Engineer: The target is a wall-associated protein from Archangiaceae: MSQALGSSEPPQCKGQQHHLISRRIAKGLSRHPTLKGLYEPRDPRLVSRAKDEQAHCGYQEWHRKVDEEVVNWLEQFPQATPKQFMDKLREIYSRPEMKARFPNGF

The starting nanobody, numbered sequentially like the target, is: EVQLVESGGGLVQPGRSLTLSCAASGFTISSYFAGWYRQAPGKQRELVAAIYNGGTNYADSVKGRFTISRDNAKNSIYLQMNSLRPEDTALYYCAAEDVGPDGYEYWGQGTQVTVSS

In silico complex, binder last:
Amino acid sequence: MSQALGSSEPPQCKGQQHHLISRRIAKGLSRHPTLKGLYEPRDPRLVSRAKDEQAHCGYQEWHRKVDEEVVNWLEQFPQATPKQFMDKLREIYSRPEMKARFPNGF
Amino acid sequence: EVQLVESGGGLVQPGRSLTLSCAASGFTISSYFAGWYRQAPGKQRELVAAIYNGGTNYADSVKGRFTISRDNAKNSIYLQMNSLRPEDTALYYCAAEDVGPDGYEYWGQGTQVTVSS
Repeated sequence: MSQALGSSEPPQCKGQQHHLISRRIAKGLSRHPTLKGLYEPRDPRLVSRAKDEQAHCGYQEWHRKVDEEVVNWLEQFPQATPKQFMDKLREIYSRPEMKARFPNGF
Repeated sequence: EVQLVESGGGLVQPGRSLTLSCAASGFTISSYFAGWYRQAPGKQRELVAAIYNGGTNYADSVKGRFTISRDNAKNSIYLQMNSLRPEDTALYYCAAEDVGPDGYEYWGQGTQVTVSS
């Protein structure tokens, strides 16, 4: 979510909705042979509720690592289907540190 | 209640054409990643062609010969197979995959295509 530009300070981290399809992942998908056109940046079908606002505040190191891993995976598997892609996301979000952040999955 | 029903398979000679049909019921197929898959004996199931709002995609081995299409009024997808070769012999499945988090996928029972002299 882009920050508002304007005269007021943005509020401290509010909202616990994490979009699984970051802009970086969407760029990787846009050039993927079988997955292109199936997902949008910040796709509203793919969200997870963070445990609290701190778990989802800003572009943290865990988020950067997830983005890198998914983009690299897309490059390794150019014939992946939606099922295989979703299974990869489920595997990532089932890891202990990710379940701590997103206890209800997605 | 949810079903995908394929039809149109059969025995054909090399170089001939065949059209597969897949009718969906219980859900709206245009909302899914819909496609045709095939599995030859001893081989893994492979994606042949897919259709979604973002376009179509084809396996390299069928590009230029096969065409997927969708008729939303009939809630159906089709696979036009031209210039058939013996290596296209397989059990062809219609499938619809949810691109969302629940991971629902629906599969037909398959229709056999045999390309032989």

Analyst: Every structure and binding effect here comes from a prediction model, not from measurement.

Engineer: The first step makes E97Y and D102Q in the binder's CDR3. E97 hydrogen-bonds to the backbone of target K83, and D102 grazes target R90. How does the variant rank against the starting sequence?

Analyst: Below it in predicted binding, so the start remains the parent sequence. The model cannot place the variant reliably. Tyrosine may be too bulky at 97, but either mutation could be responsible.

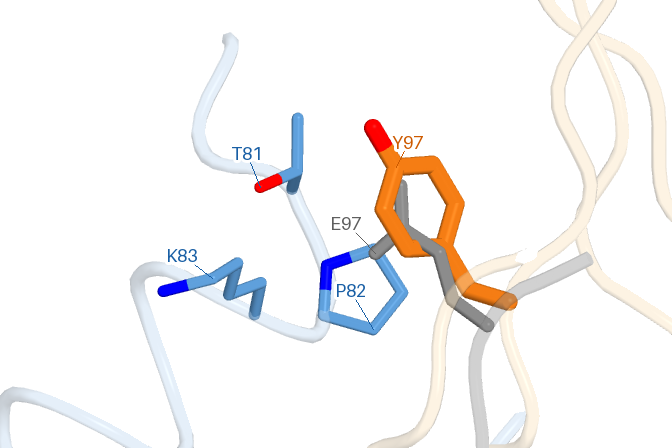
E97Y is shown beside target T81, P82 and K83, with the old side chain gray, the new one orange and target residues blue. Only one of the repeated predictions is pictured each time, with dashes for its possible hydrogen bonds; the text follows the consensus of the predictions, so the two can differ.

Engineer: Next come N53G, at a CDR2 position without steady target contact, and E97R, replacing that same glutamate. Do they damage binding?

Analyst: They do; predicted binding suffers badly, and no dependable pose emerges. A long, positive arginine may be unwelcome beside target K83, though the glycine could also loosen CDR2.

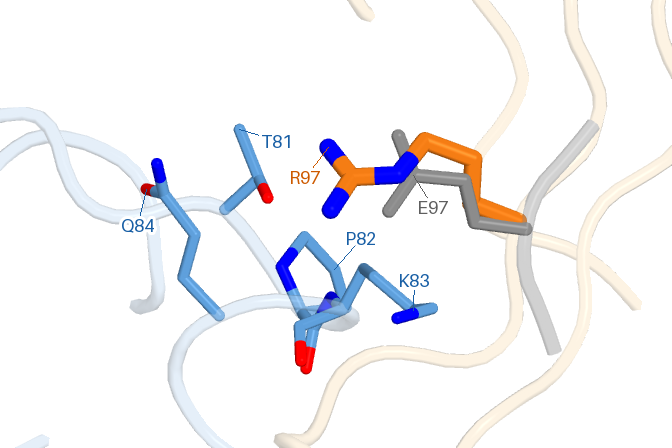
E97R is overlaid on the parent pose near target T81, P82, K83 and Q84.

Engineer: Imagine the parent sequence with F33V and E105Q. F33 in CDR1 rests against target L38 and P82, while E105 in CDR3 forms a salt bridge with target K83. How does affinity compare?

Analyst: Predicted affinity is roughly unchanged, and the parent sequence stays. In a shifted pose, V33 meets target Y39 and P82, and Q105 touches K83 without the salt bridge. CDR2 gains contacts while CDR3 loses some, which may balance out. Neither the ring nor the charge appears indispensable.

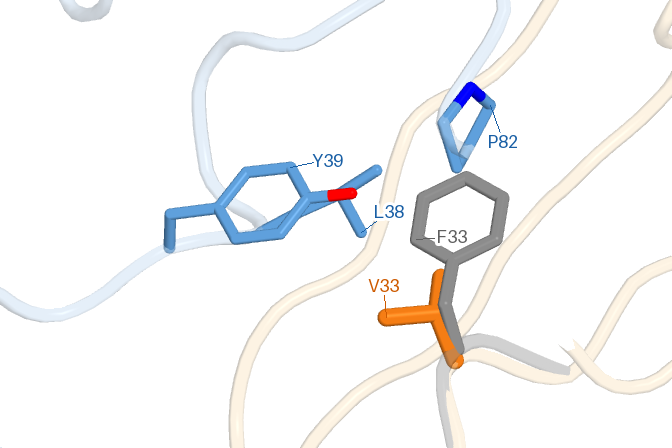
F33V is shown near target L38, Y39 and P82, with the old binder overlaid on the new pose.

Engineer: What is your estimate for V99W with E105D? Binder V99 nestles against target L38, Y39 and P82, and its backbone hydrogen-bonds to Y39. E105 pairs with target K83.

Analyst: They weaken binding greatly, by this estimate, and leave the pose uncertain. Tryptophan probably overfills the space that valine occupies, while aspartate keeps the charge at 105 but shortens its reach.

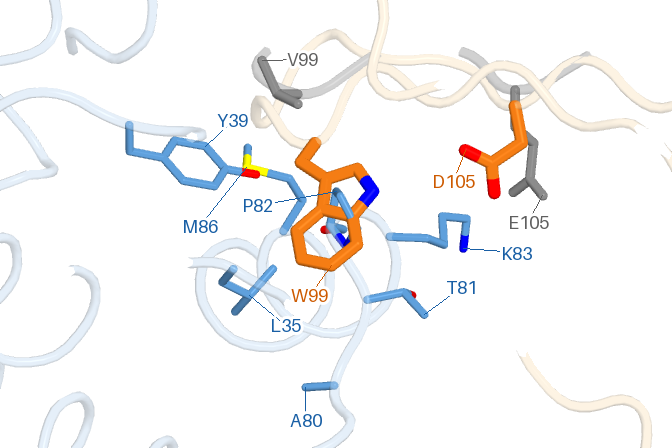
V99W and E105D are overlaid on the parent pose near target Y39, T81, P82 and K83.

Engineer: Where does E97R rank when paired with G100S? Binder E97 bonds to the backbone of target K83, and G100 lightly brushes target M86 and R90.

Analyst: Far below the parent sequence in the prediction, with no reliable placement. Arginine at 97 is now common to two large losses, making it the likelier cause, although serine could also restrict a turn that needs glycine.

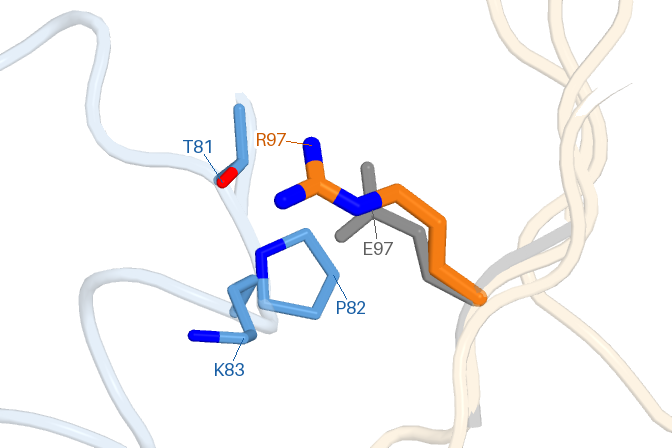
E97R is superimposed on the parent pose beside target T81, P82 and K83.

Engineer: Binder P101 lies against target L46 and F106, with a backbone hydrogen bond to target R90, which D102 just reaches. Do P101F and D102P harm binding?

Analyst: They do; modelled binding suffers severely. There is no trustworthy pose to inspect, but proline constrains the backbone, so moving it along by one position plausibly reshapes the tip of CDR3.

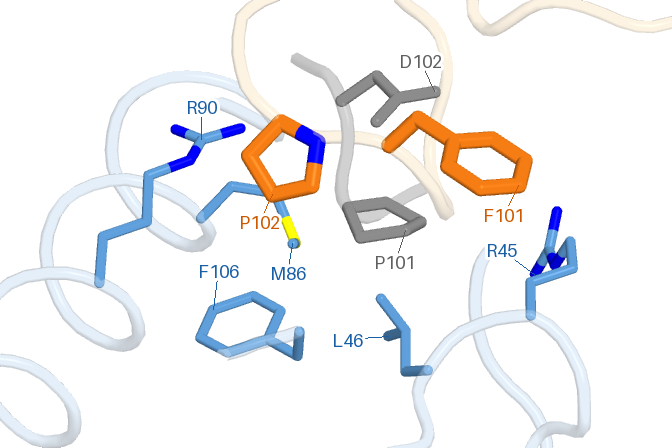
P101F and D102P are overlaid on the parent pose near target L46, R90 and F106.

Engineer: Suppose the mutations are Y52L and E105D. Y52 in CDR2 leans on target L38, and E105 has its salt bridge to target K83. What happens to affinity?

Analyst: It is predicted to be much lower, and the binder finds no convincing position. Leucine may not replace the broad face of tyrosine, but E105D also appears in an earlier loss, so the cause is unresolved.

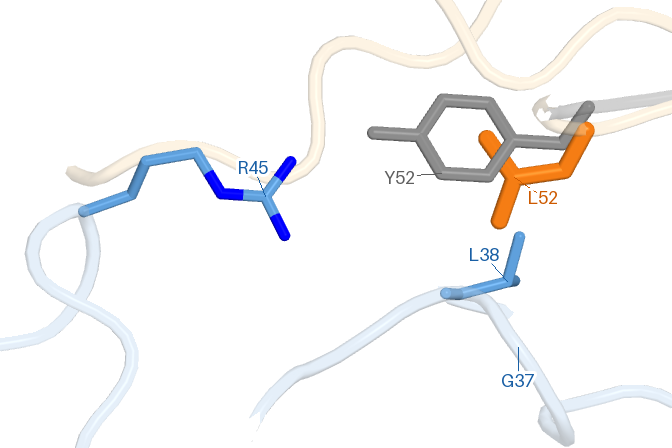
Y52L is superimposed on the parent pose near target G37, L38 and R45.

Engineer: Do G55R and D102S strengthen, weaken or preserve binding? G55 in CDR2 has no lasting target contact, and D102 only skims target R90.

Analyst: They strengthen it, by this estimate, and the variant becomes the parent sequence. R55 lies along target K36 and G37, while S102 makes no steady contact. The added packing may outweigh having arginine near the positive K36, though removing the aspartate could also contribute.

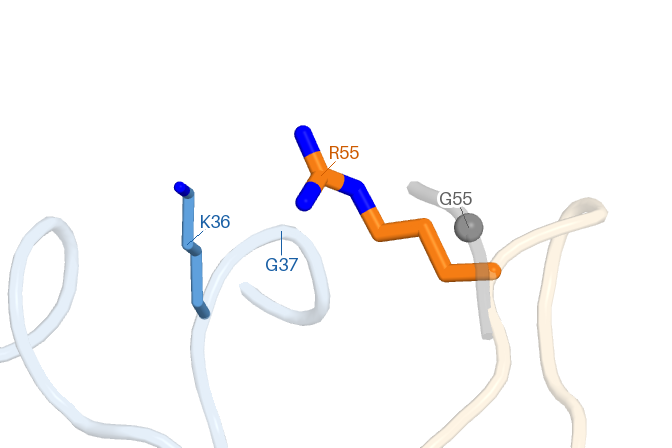
G55R is shown beside target K36 and G37.

Engineer: How do Y52W and E105Y rank against this new parent sequence? Here Y52 touches target L38 and hydrogen-bonds to target R45, and E105 still pairs with target K83.

Analyst: Below it, as modelled, so neither is kept. The pose shifts, with W52 against target Y39 and R45 but lacking the hydrogen bond, and Y105 without a steady partner. Losing those polar interactions may cost more than the larger rings return.

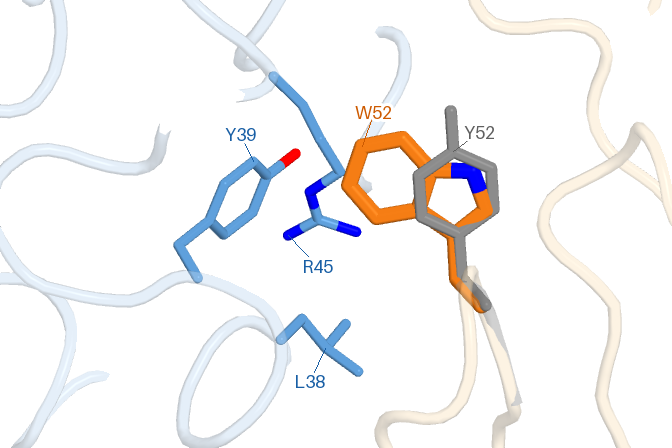
Y52W is shown near target L38, Y39 and R45, with the old binder overlaid on the new pose.

Engineer: Binder F33 now contacts target T34, L38 and P82, and E97 bonds to the backbone of target K83. Assess whether F33A with E97L damages binding.

Analyst: It doesn't; predicted binding improves greatly, and both mutations join G55R and D102S in the parent sequence. L97 settles against target T81 and P82, and A33 still touches target L38. The backbone of binder L47 gains a hydrogen bond to target Q79, although E105 loses its salt bridge. Leucine probably suits the nonpolar surface around P82, and alanine may allow a closer approach, but their contributions cannot be separated.

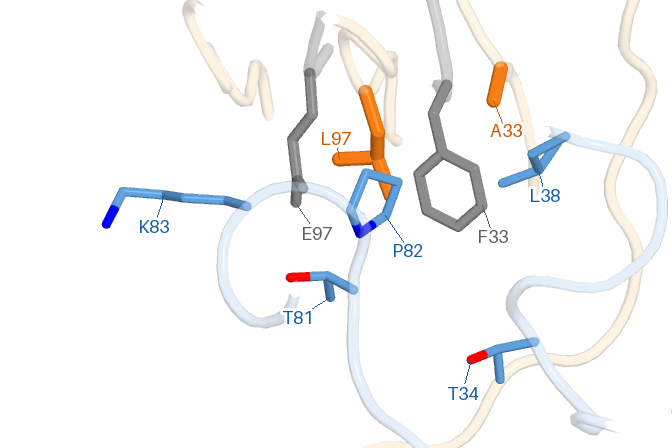
E97L and F33A are shown with target T34, L38, T81, P82 and K83.

Engineer: Picture that sequence with P101R and G103S. P101 still sits against target L46 and F106, while G103 grazes target K83. How does affinity compare?

Analyst: It is expected to be lower. R101 keeps the F106 contact and the backbone bond to target R90, and adds a bond to the backbone of target V47, but loses L46. S103 touches target K83 and M86 and bonds to R90. These added contacts don't explain a decline; perhaps proline and glycine matter for the loop's shape.

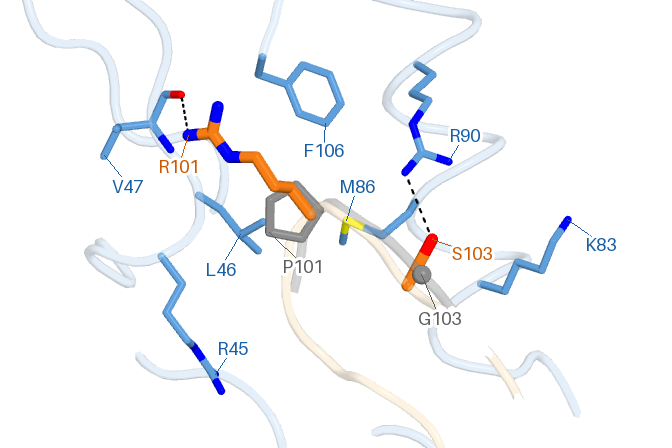
P101R and G103S are shown with target L46, V47, K83, M86, R90 and F106.

Engineer: In the parent sequence, R55 now forms a salt bridge with target E40 and bonds to the backbone of target G37. N57 bonds to the backbone of target P33 and touches target K36. What is your estimate for R55N with N57Y?

Analyst: Much weaker binding, by this estimate. Y57 keeps the P33 bond but loses K36, N55 has no steady contact, and binder L47 loses its bond to target Q79. Asparagine at 55 is neutral and probably too short to stand in for arginine.

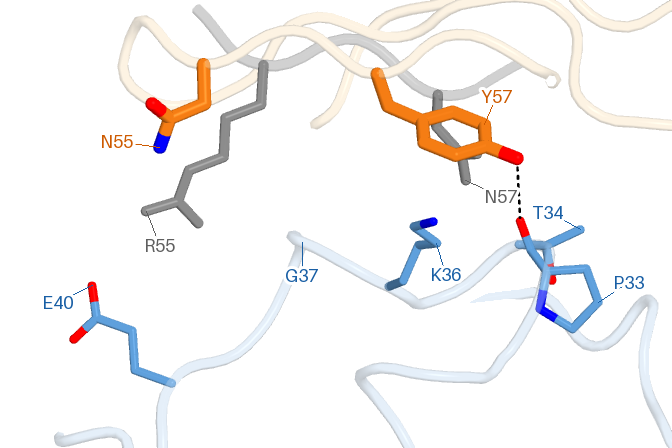
N57Y and R55N are shown with target P33, K36, G37 and E40.

Engineer: How does N57L with P101D rank? These replace the asparagine that bonds to target P33 and the proline resting on target L46 and F106.

Analyst: Far below the parent sequence in predicted binding, with no settled pose. Leucine's side chain cannot hydrogen-bond, and aspartate would bring a charge to a hydrophobic patch. Either could account for the loss.

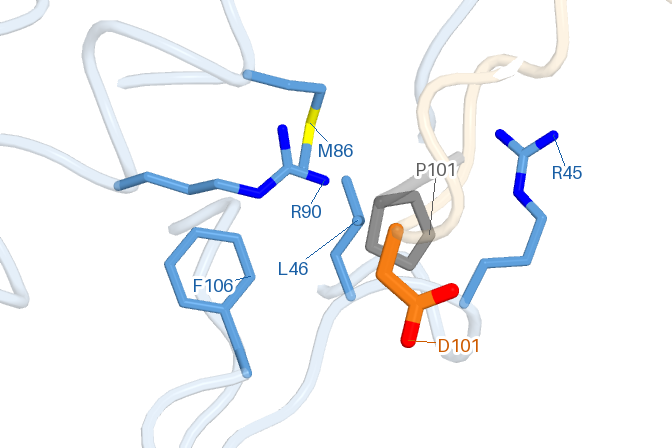
P101D is shown near target R45, L46, M86, R90 and F106.

Engineer: Binder V99 remains among target L38, Y39 and P82, while E105 now hydrogen-bonds to target T81 and touches target K83. Do V99F and E105D hurt binding?

Analyst: They do; computed binding suffers heavily. The binder shifts, with F99 against target Y39 and R45, and D105 bonding to the backbone of K83. Binder A33 and L47 lose their contacts. As with tryptophan, a large ring at 99 may not fit, but both substitutions come with E105D, so neither is isolated.

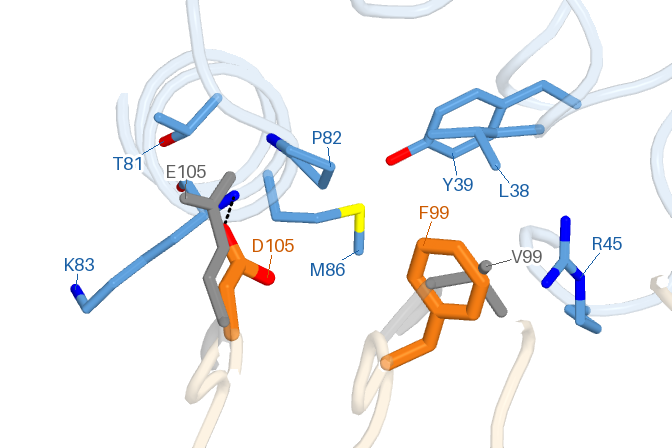
V99F and E105D are shown near target Y39, R45, T81 and K83, with the old binder overlaid on the new pose.

Engineer: Imagine changing only R55K and L97V. R55 engages target G37 and E40, and L97 covers target T81 and P82. Where does affinity end up?

Analyst: Much lower than for the parent sequence, the model predicts. K55 hardly reaches G37 and E40, V97 retains only P82, and binder L47 loses its bond to target Q79. Both mutations preserve chemical class, which suggests that reach and shape matter beyond charge or hydrophobicity.

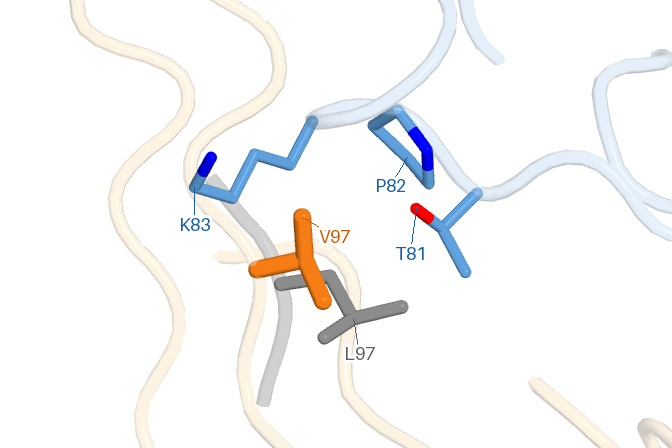
L97V is shown beside target T81, P82 and K83.

Engineer: What do you estimate for R55N with G103E? The arginine holds target G37 and E40, while the glycine scarcely meets target K83.

Analyst: They weaken binding sharply, by this estimate. N55 only brushes G37. E103 contacts target K83 and M86 and forms a salt bridge with target R90, but sits near the negative target D87. The new bridge apparently cannot offset that repulsion and the missing arginine.

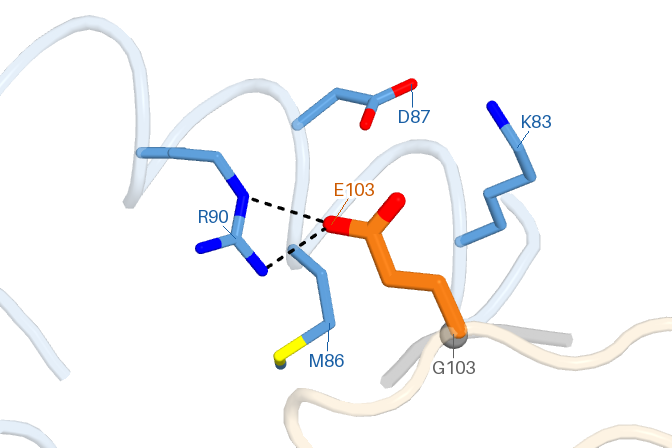
G103E is shown with target K83, M86, D87 and R90.

Engineer: How should Y52D with R55K be ranked? Y52 touches target L38 and bonds to target R45, and R55 is paired with target E40.

Analyst: Far below the parent sequence, according to the prediction. D52 forms a salt bridge with target R45 but gives up L38, and K55 makes only glancing contact with E40. Binder A33 and L47 also lose their contacts. The new charge pair seems a poor exchange for the ring's packing and the arginine's bonds.

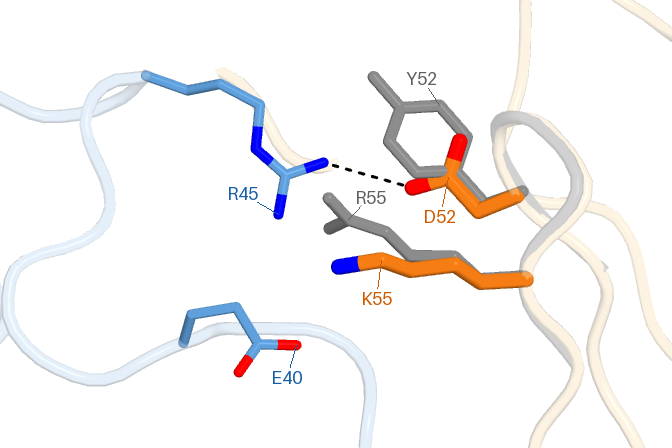
Y52D and R55K are shown near target E40 and R45, with the old binder overlaid on the new pose.

Engineer: Which design comes out best overall?

Analyst: The one carrying F33A, G55R, E97L and D102S. It is predicted to bind far better than the start, with a confidently modelled interface: EVQLVESGGGLVQPGRSLTLSCAASGFTISSYAAGWYRQAPGKQRELVAAIYNGRTNYADSVKGRFTISRDNAKNSIYLQMNSLRPEDTALYYCAALDVGPSGYEYWGQGTQVTVSS

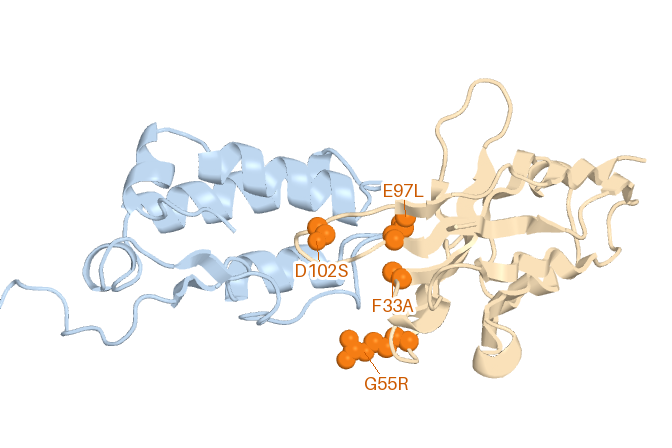
The final complex is shown with the target pale blue, the binder pale orange and side chains that differ from the start as orange spheres.

Engineer: What does this target want from a binder?

Analyst: The predictions favor a closely fitted hydrophobic center. That means leucine at binder 97 against target T81 and P82, together with a small alanine at 33 against target L38. Valine at 99 fits among target L38, Y39 and P82, and proline at 101 covers target L46 and F106.

Around that center, they favor polar side chains with suitable reach: binder R55 for target E40 and G37, Y52 for target R45 and L38, N57 for the backbone of target P33, and E105 for target T81. Binder framework residue L47 adds contacts with target T34 and Q79.

They disfavor binders with arginine or tyrosine at 97, large rings at 99, replacements for Y52, N57 or P101, lysine or asparagine at 55, or aspartate at 105. Because every step changes two residues, these preferences are inferences, but an extra salt bridge or hydrogen bond repeatedly fails to compensate for lost contacts elsewhere.